# An antibody Fv against A-type ATP synthase subunit F

The binder covers a largely helical surface of A-type ATP synthase subunit F from Methanococcales. Loops and a little strand complete the patch, where acidic and basic side chains lie among nonpolar ones.

Target sequence: MRIGVVGDPDVVAGFRLAGLTDVYEVNSPEQAAKAIEELNSNSEIGLIITTERIGEKIRDAISSIKKVVVEVPDKNGPIVRENDPVKVLVRNAVGVDIK

Starting Fv: VH: EVQLVESGGGLVQPGGSLRLSCAASGFTFSNRRMNWVRQAPGKGLEWVGEIKYKRYGYTTHYAESVKGRFTISRDDSKNSLYLQMNSLKTEDTAVYYCARLYFYPSSSSSGTFKYKPWGQGTTVTVSS VL: DIVMTQTPLSLSVTPGQPASISCKSSQSFDENDPFNGVNWVLQKPGQSPQRLIYENSYRASGVPDRFSGSGSGTDFTLKISRVEAEDVGVYYCMQTAYGVTFGQGTKLEIK

Backbone model:
Amino acid sequence: MRIGVVGDPDVVAGFRLAGLTDVYEVNSPEQAAKAIEELNSNSEIGLIITTERIGEKIRDAISSIKKVVVEVPDKNGPIVRENDPVKVLVRNAVGVDIK
Amino acid sequence: EVQLVESGGGLVQPGGSLRLSCAASGFTFSNRRMNWVRQAPGKGLEWVGEIKYKRYGYTTHYAESVKGRFTISRDDSKNSLYLQMNSLKTEDTAVYYCARLYFYPSSSSSGTFKYKPWGQGTTVTVSS
Amino acid sequence: DIVMTQTPLSLSVTPGQPASISCKSSQSFDENDPFNGVNWVLQKPGQSPQRLIYENSYRASGVPDRFSGSGSGTDFTLKISRVEAEDVGVYYCMQTAYGVTFGQGTKLEIK
């Protein structure tokens, strides 16, 4: 059983460095939805990883499949979180450029 | 077809409270981030706040103009979104919309769904 | 924090002629995130708002191809190649990258 990844270029680069090979670099919601469908139809793929931001953009595609999809934070993370200035400061310290 | 129907608006005095409801149908409500947006008479659209879903702990975020006074909640078993408004001010007078702001095409949707991602709105008037 | 500034705020167009609406953000959204885009919303007279464009340039299903969006960084544009009577209303740009912010709106009228 293999793991598939759908992510932006930075996320994908990280997973490739970790040794994953079923990795889809996407640059649009339509590409991301297509990648999810391709991974879902692949019998060798048991788990799909994507980001919270991508998941929000393709929620209908994710809702239509049965395979488990794990959504992880990306570098741009959720911008609207609880009103916690410490969390915002930590995000800035990690080097994620904010608006 | 996706539908969002707001209710609970009315006339209320400054300092009063009001609870708005939004009934959702035609999509999986329980895994969608939901929003309230308002429009004062003759003015533009203003975001009020959001509530995430179970995966993200139902966390909320609010516009500065309403923080501490407004509370967003949801009941996924009833496909319902709520806005509790306390300490109302005259500047809160507006039409309030329930909205799904993060939307991308689905093959299961008709053309009408793509033109109506927002409800009809419910009117709140805060006046002495 | 992010301000979305639309120009013009009002636009009067002869049917069949093009129209263009600009939206500028106070901060750039282009931080190597290809999903950081601007949405365009139309509110026709007496109606609720409806989505036209998402992620800068993708038309919502059922939106006529005379509507197109473009832009990156801080500068975003909605274009209507040939304005029709049904296009009357107020157009808003909306960002969803850092909270949610609307532009002031651009009222489109027919001459």

Binder residues are marked VH or VL, and all others belong to the target. Numbering runs sequentially along each chain and follows no antibody scheme. All structures and effects described here come from computation, and none from experiment. Each variant is made from the running best and compared with it.

## The CDR-H3, CDR-L3 and CDR-H1 loops

The starting design has no reliable pose on the target, so its contacts are unknown. VH Y104P replaces a CDR-H3 tyrosine with proline and is predicted to be deleterious. Proline restricts the backbone and removes its amide hydrogen, which may suit this loop poorly, but the variant offers no dependable pose to check that against.

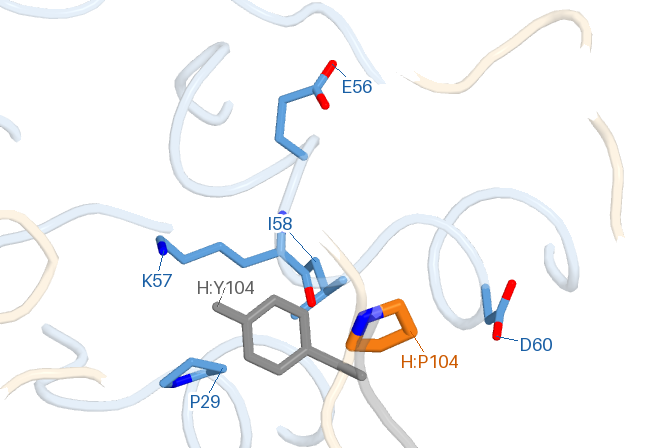
VH Y104P, with the old side chain in gray, the new one in orange, and target P29, E56, K57, I58 and D60 in blue. Throughout, dashed lines are the polar contacts of just the one model drawn; the text follows the consensus of the predictions, so the two can differ.

VL G99W puts a bulky indole where CDR-L3 has no side chain. The edit is predicted to be neutral, and the binder's placement stays uncertain.

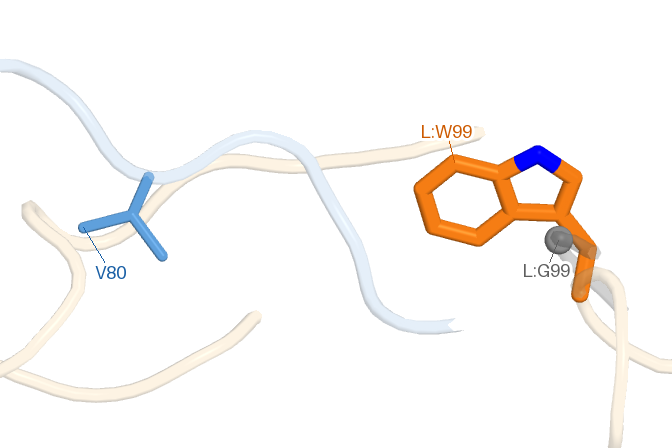
VL G99W with target V80.

VH R33P trades a positive charge in CDR-H1 for a rigid ring. It is expected to make little difference, and there are no trustworthy contacts to interpret.

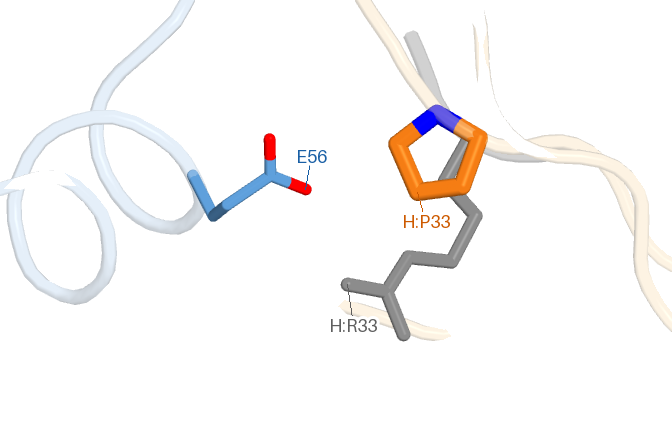
VH R33P with target E56, the old binder overlaid on the new pose.

VL A97S adds a hydroxyl to a small CDR-L3 residue. The prediction is neutral, with the pose still unresolved.

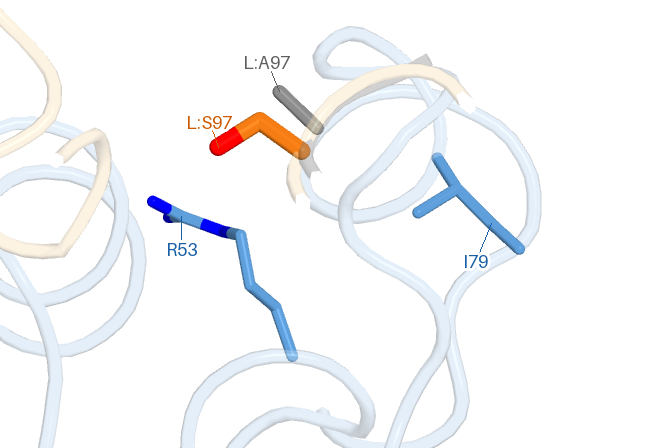
VL A97S with target R53 and I79.

VL A97Y places a large aromatic side chain at the same position and is also predicted to be neutral. The tyrosine lies against R53 and hydrogen-bonds to N76, so plausible contacts alone need not improve a design.

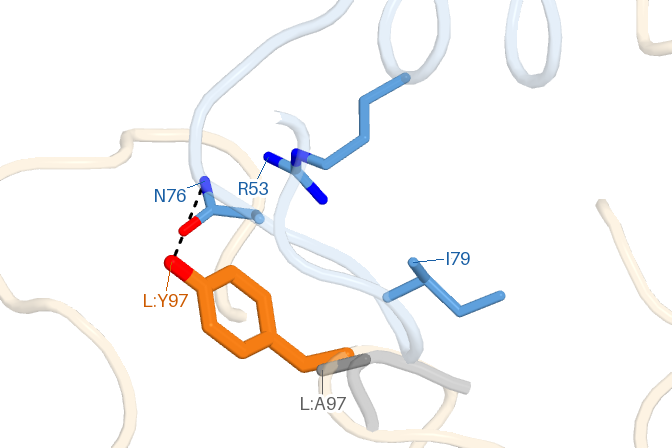
VL A97Y with target R53, N76 and I79.

VH S106N swaps a CDR-H3 hydroxyl for an amide. This is expected neither to help nor to hurt, and the model cannot place the variant reliably. The starting design remains the running best.

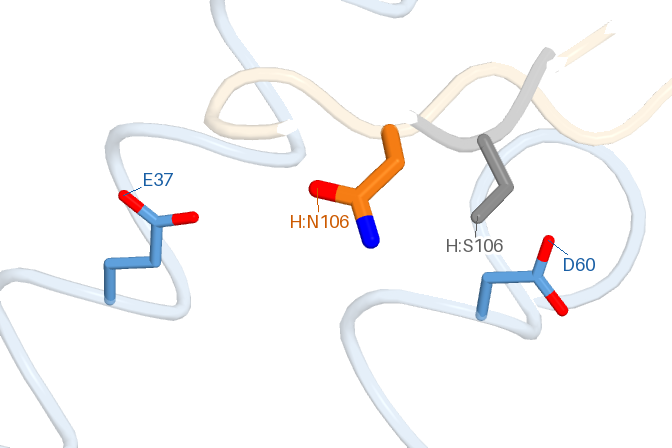
VH S106N with target E37 and D60.

## The target surface from E56 to D60

VH F103T replaces a CDR-H3 phenylalanine, whose contacts are unknown, with a small polar residue. It is predicted to be beneficial and becomes the running best. The binder now has a defined pose, with the threonine resting against D60. A compact side chain probably fits this charged stretch better than a phenyl ring does.

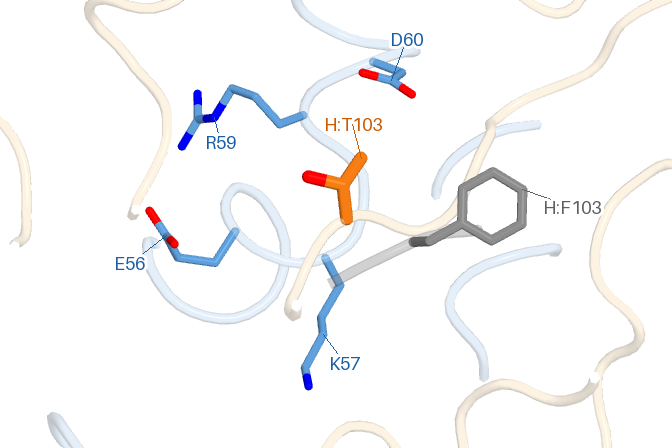
VH F103T with target E56, K57, R59 and D60.

VH Y53R + VH P105I alters CDR-H2 and CDR-H3 together. The tyrosine hydrogen-bonds to E56 and R59 and leans on E56, while the proline only grazes D60. The pair is expected to hurt and is dropped. The pose becomes uncertain again, perhaps because arginine is repelled by R59 or because the loop needs proline's stiffness, but neither edit can be blamed alone.

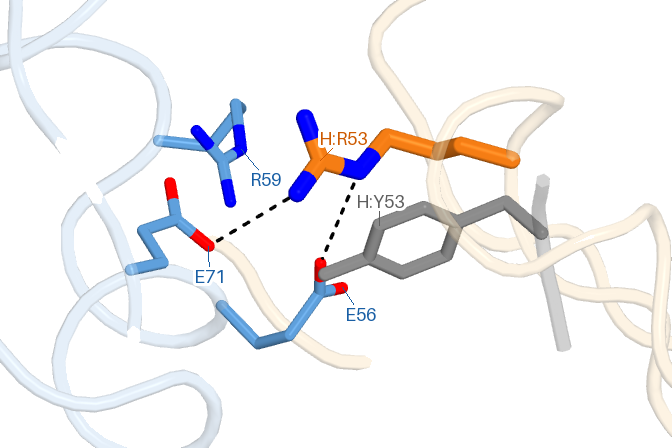
VH Y53R with target E56, R59 and E71.

## Around S28, P29 and the neighbouring helix

VL Y58V shortens a CDR-L2 residue that sits against S28. The predicted effect is neutral, and tyrosine stays. Valine makes no lasting contact with the target, which suggests that touching S28 from here contributes little.

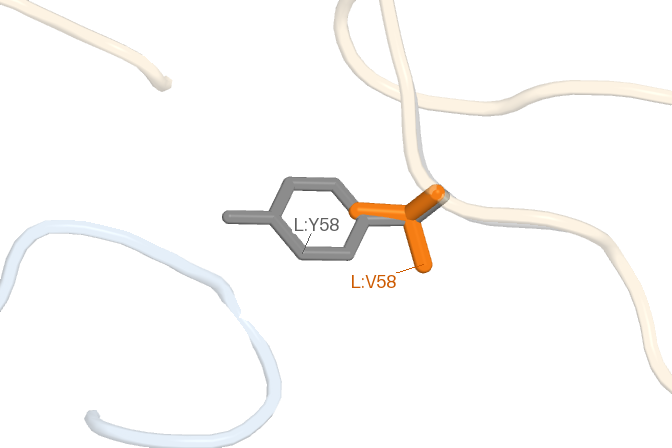
VL Y58V, the old binder overlaid on the new pose, with no target residue near enough to draw.

VH S106L changes a serine that only brushes E37, D60 and A61. The edit is expected to help and is carried forward. Leucine settles against P29 and I58, and nearby VH Y104 gains a hydrogen bond to K57. The likely benefit is that it covers nonpolar surface, a task to which serine and asparagine are less suited.

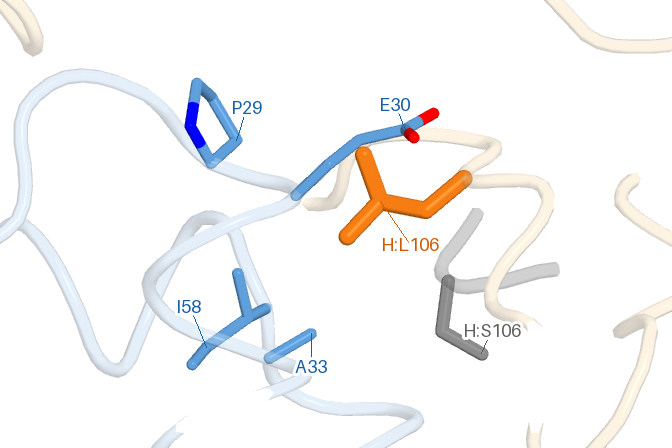
VH S106L with target P29, E30, A33 and I58, the old binder overlaid on the new pose.

VH R32H replaces a CDR-H1 arginine that lies along R59, forms a salt bridge with D60 and hydrogen-bonds to S63. Predicted to be beneficial, it joins the running best. Histidine keeps the R59 contact and hydrogen-bonds to D60. Elsewhere, VH T103 gains a hydrogen bond to the K57 backbone and VL P34 meets D8. A shorter, mostly uncharged side chain may sit more comfortably beside positive R59, outweighing the lost salt bridge.

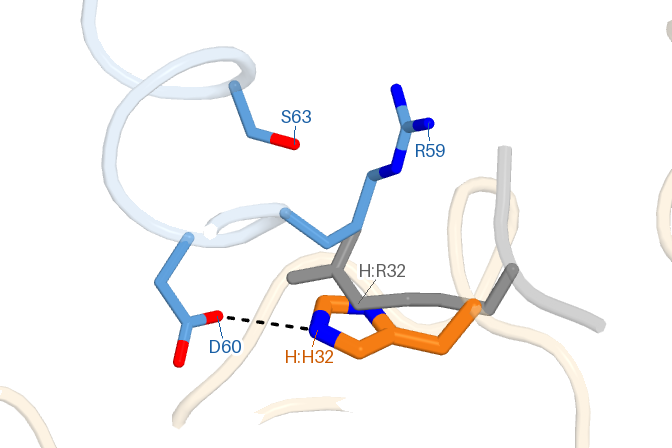
VH R32H with target R59, D60 and S63.

## The VL side of the interface

VL P34A removes the CDR-L1 proline that touches D8 and N27. The prediction is neutral, so proline is retained. Alanine has no steady partner, and both the salt bridge from VL E55 to K57 and the contact of VL Y58 with S28 disappear. In exchange, VL N36 meets R53, VL Y58 meets P29 and VL T96 hydrogen-bonds to K57, so gains may offset losses.

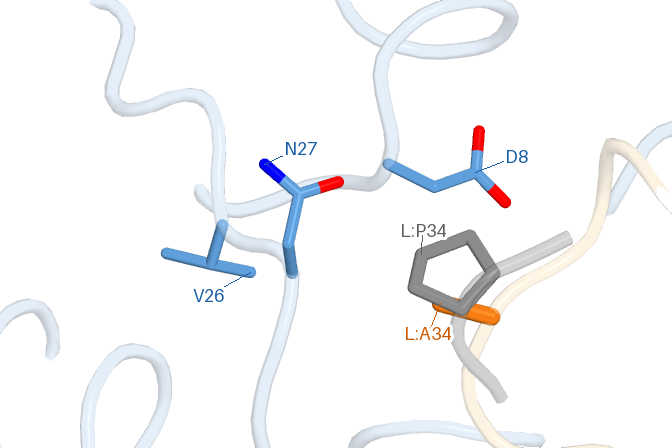
VL P34A with target D8, V26 and N27.

VL Y98Q changes a CDR-L3 tyrosine that has no persistent contact with the target. It is expected to have little effect and is not kept. Glutamine finds no partner either. K57 again trades its salt bridge with VL E55 for a hydrogen bond with VL T96, apparently at little net cost.

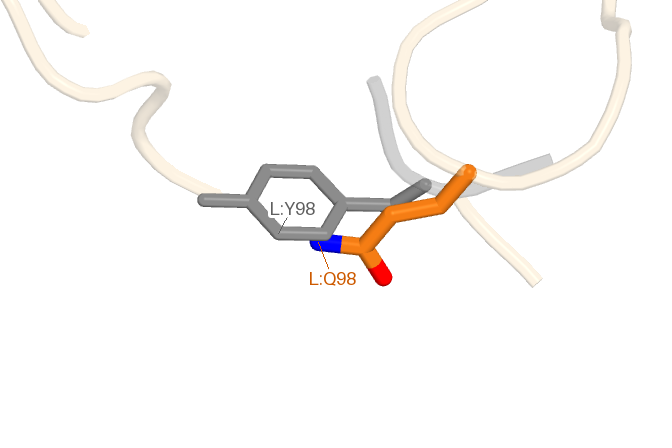
VL Y98Q, with no target residue near enough to draw.

## CDR-H3 and CDR-L3 near P29, K57 and R53

VH L106M substitutes a flexible, unbranched side chain for the leucine, which now touches P29, E30 and I58. The variant is predicted to be neutral and is set aside. Methionine reaches A33 and A61 instead, seemingly exchanging one nonpolar patch for another of similar value.

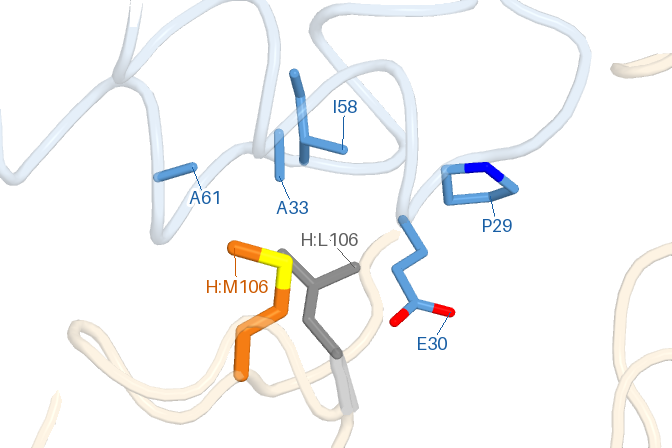
VH L106M with target P29, E30, A33, I58 and A61.

VH L106I starts from the same leucine contacts and moves the branch closer to the backbone. Again the prediction is neutral, and leucine stays. Isoleucine keeps those partners and adds A33, VH S110 hydrogen-bonds to E37, and K57 switches from VL E55 to VL T96. Hydrophobic character appears to matter more here than exact shape.

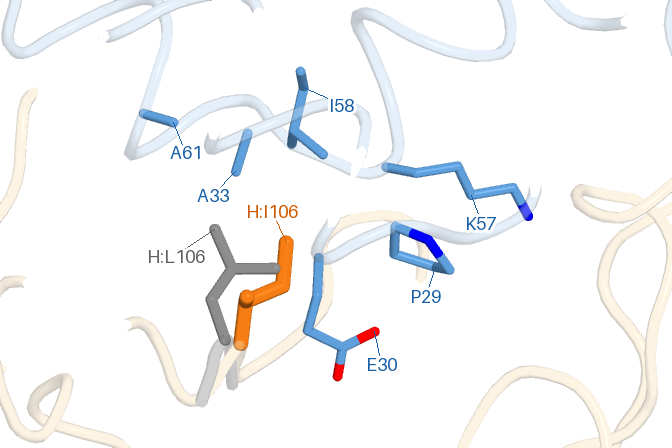
VH L106I with target P29, E30, A33, K57, I58 and A61.

VH Y104V replaces a tyrosine that presses on P29 and K57 and hydrogen-bonds to K57 through both backbone and side chain. This edit is expected to help, and it is adopted. Valine preserves the packing and the backbone bond while giving up the side-chain bond. VH S108 gains backbone and side-chain hydrogen bonds to E30, and VL T96 bonds to K57. The smaller residue may let the loop seat more closely, without the backbone restrictions of the proline tried earlier.

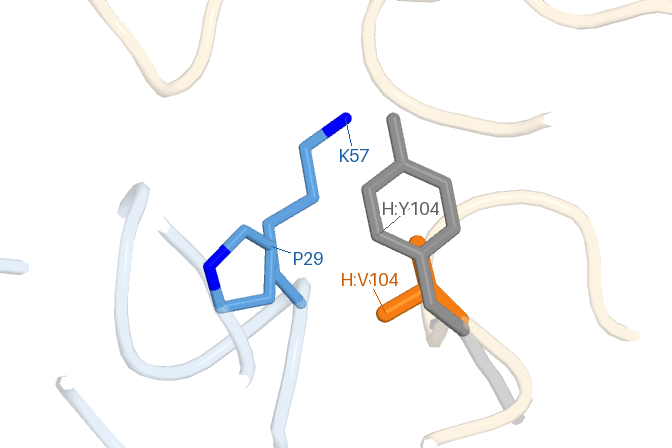
VH Y104V with target P29 and K57.

VH T112G + VL A97L edits residues in CDR-H3 and CDR-L3, neither of which holds a steady contact with the target. The combination is predicted to be beneficial and is kept. Leucine lies against R53, glycine has no stable partner, and the VL T96 bond to K57 is lost. Leucine may cover the aliphatic stem of R53, or glycine may relax CDR-H3. Neither edit is tested alone, and tyrosine at VL 97 reaches R53 without benefit in the starting design, so the credit remains open.

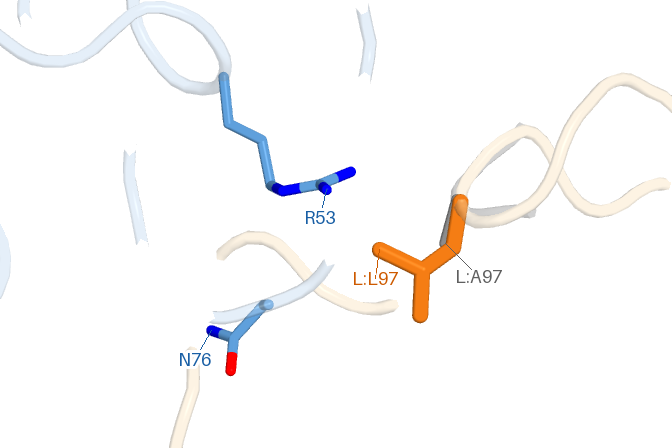
VL A97L with target R53 and N76, the old binder overlaid on the new pose.

## The interface as a whole

The overall best design carries VH R32H + VH F103T + VH Y104V + VH S106L + VH T112G + VL A97L. It is predicted to be far better than the start, and its interface is modelled with confidence.

Final Fv: VH: EVQLVESGGGLVQPGGSLRLSCAASGFTFSNHRMNWVRQAPGKGLEWVGEIKYKRYGYTTHYAESVKGRFTISRDDSKNSLYLQMNSLKTEDTAVYYCARLYTVPLSSSSGGFKYKPWGQGTTVTVSS VL: DIVMTQTPLSLSVTPGQPASISCKSSQSFDENDPFNGVNWVLQKPGQSPQRLIYENSYRASGVPDRFSGSGSGTDFTLKISRVEAEDVGVYYCMQTLYGVTFGQGTKLEIK

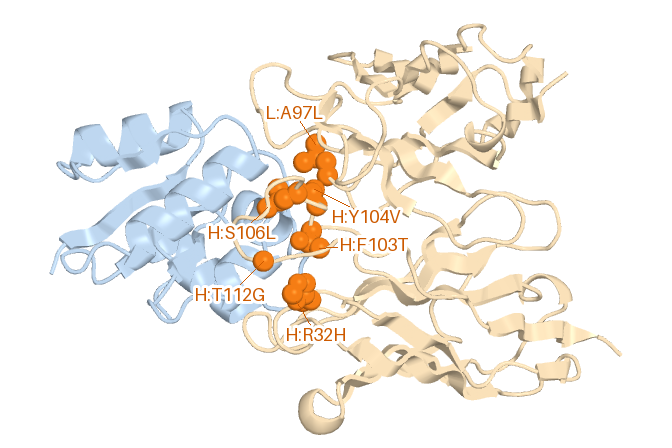
The final complex, with the target in pale blue, the binder in pale orange and side chains that differ from the start as orange spheres.

The predictions favor compact residues in CDR-H3, with threonine at VH 103 and valine at VH 104 pairing their backbones with those of E56 and K57. They favor a hydrophobic side chain at VH 106, where leucine, isoleucine and methionine perform similarly. Just beyond it, VH S107 and VH S108 hydrogen-bond to E30.

Along the charged stretch, the modelled partners are polar. Histidine is preferred to arginine at VH 32, VH R33 and VH R100 form salt bridges with E56 and D60 respectively, and VH Y53 hydrogen-bonds to E56 and R59. On the VL side, the unedited VL F35 nestles among residues including V26, P29, A32 and I54, while VL E55 pairs with K57 and VL L97 covers R53.

The substitutions tried at VL 34, 58, 98 and 99 offer no predicted gain. The predictions argue against proline at VH 104 and against combining arginine at VH 53 with isoleucine at VH 105.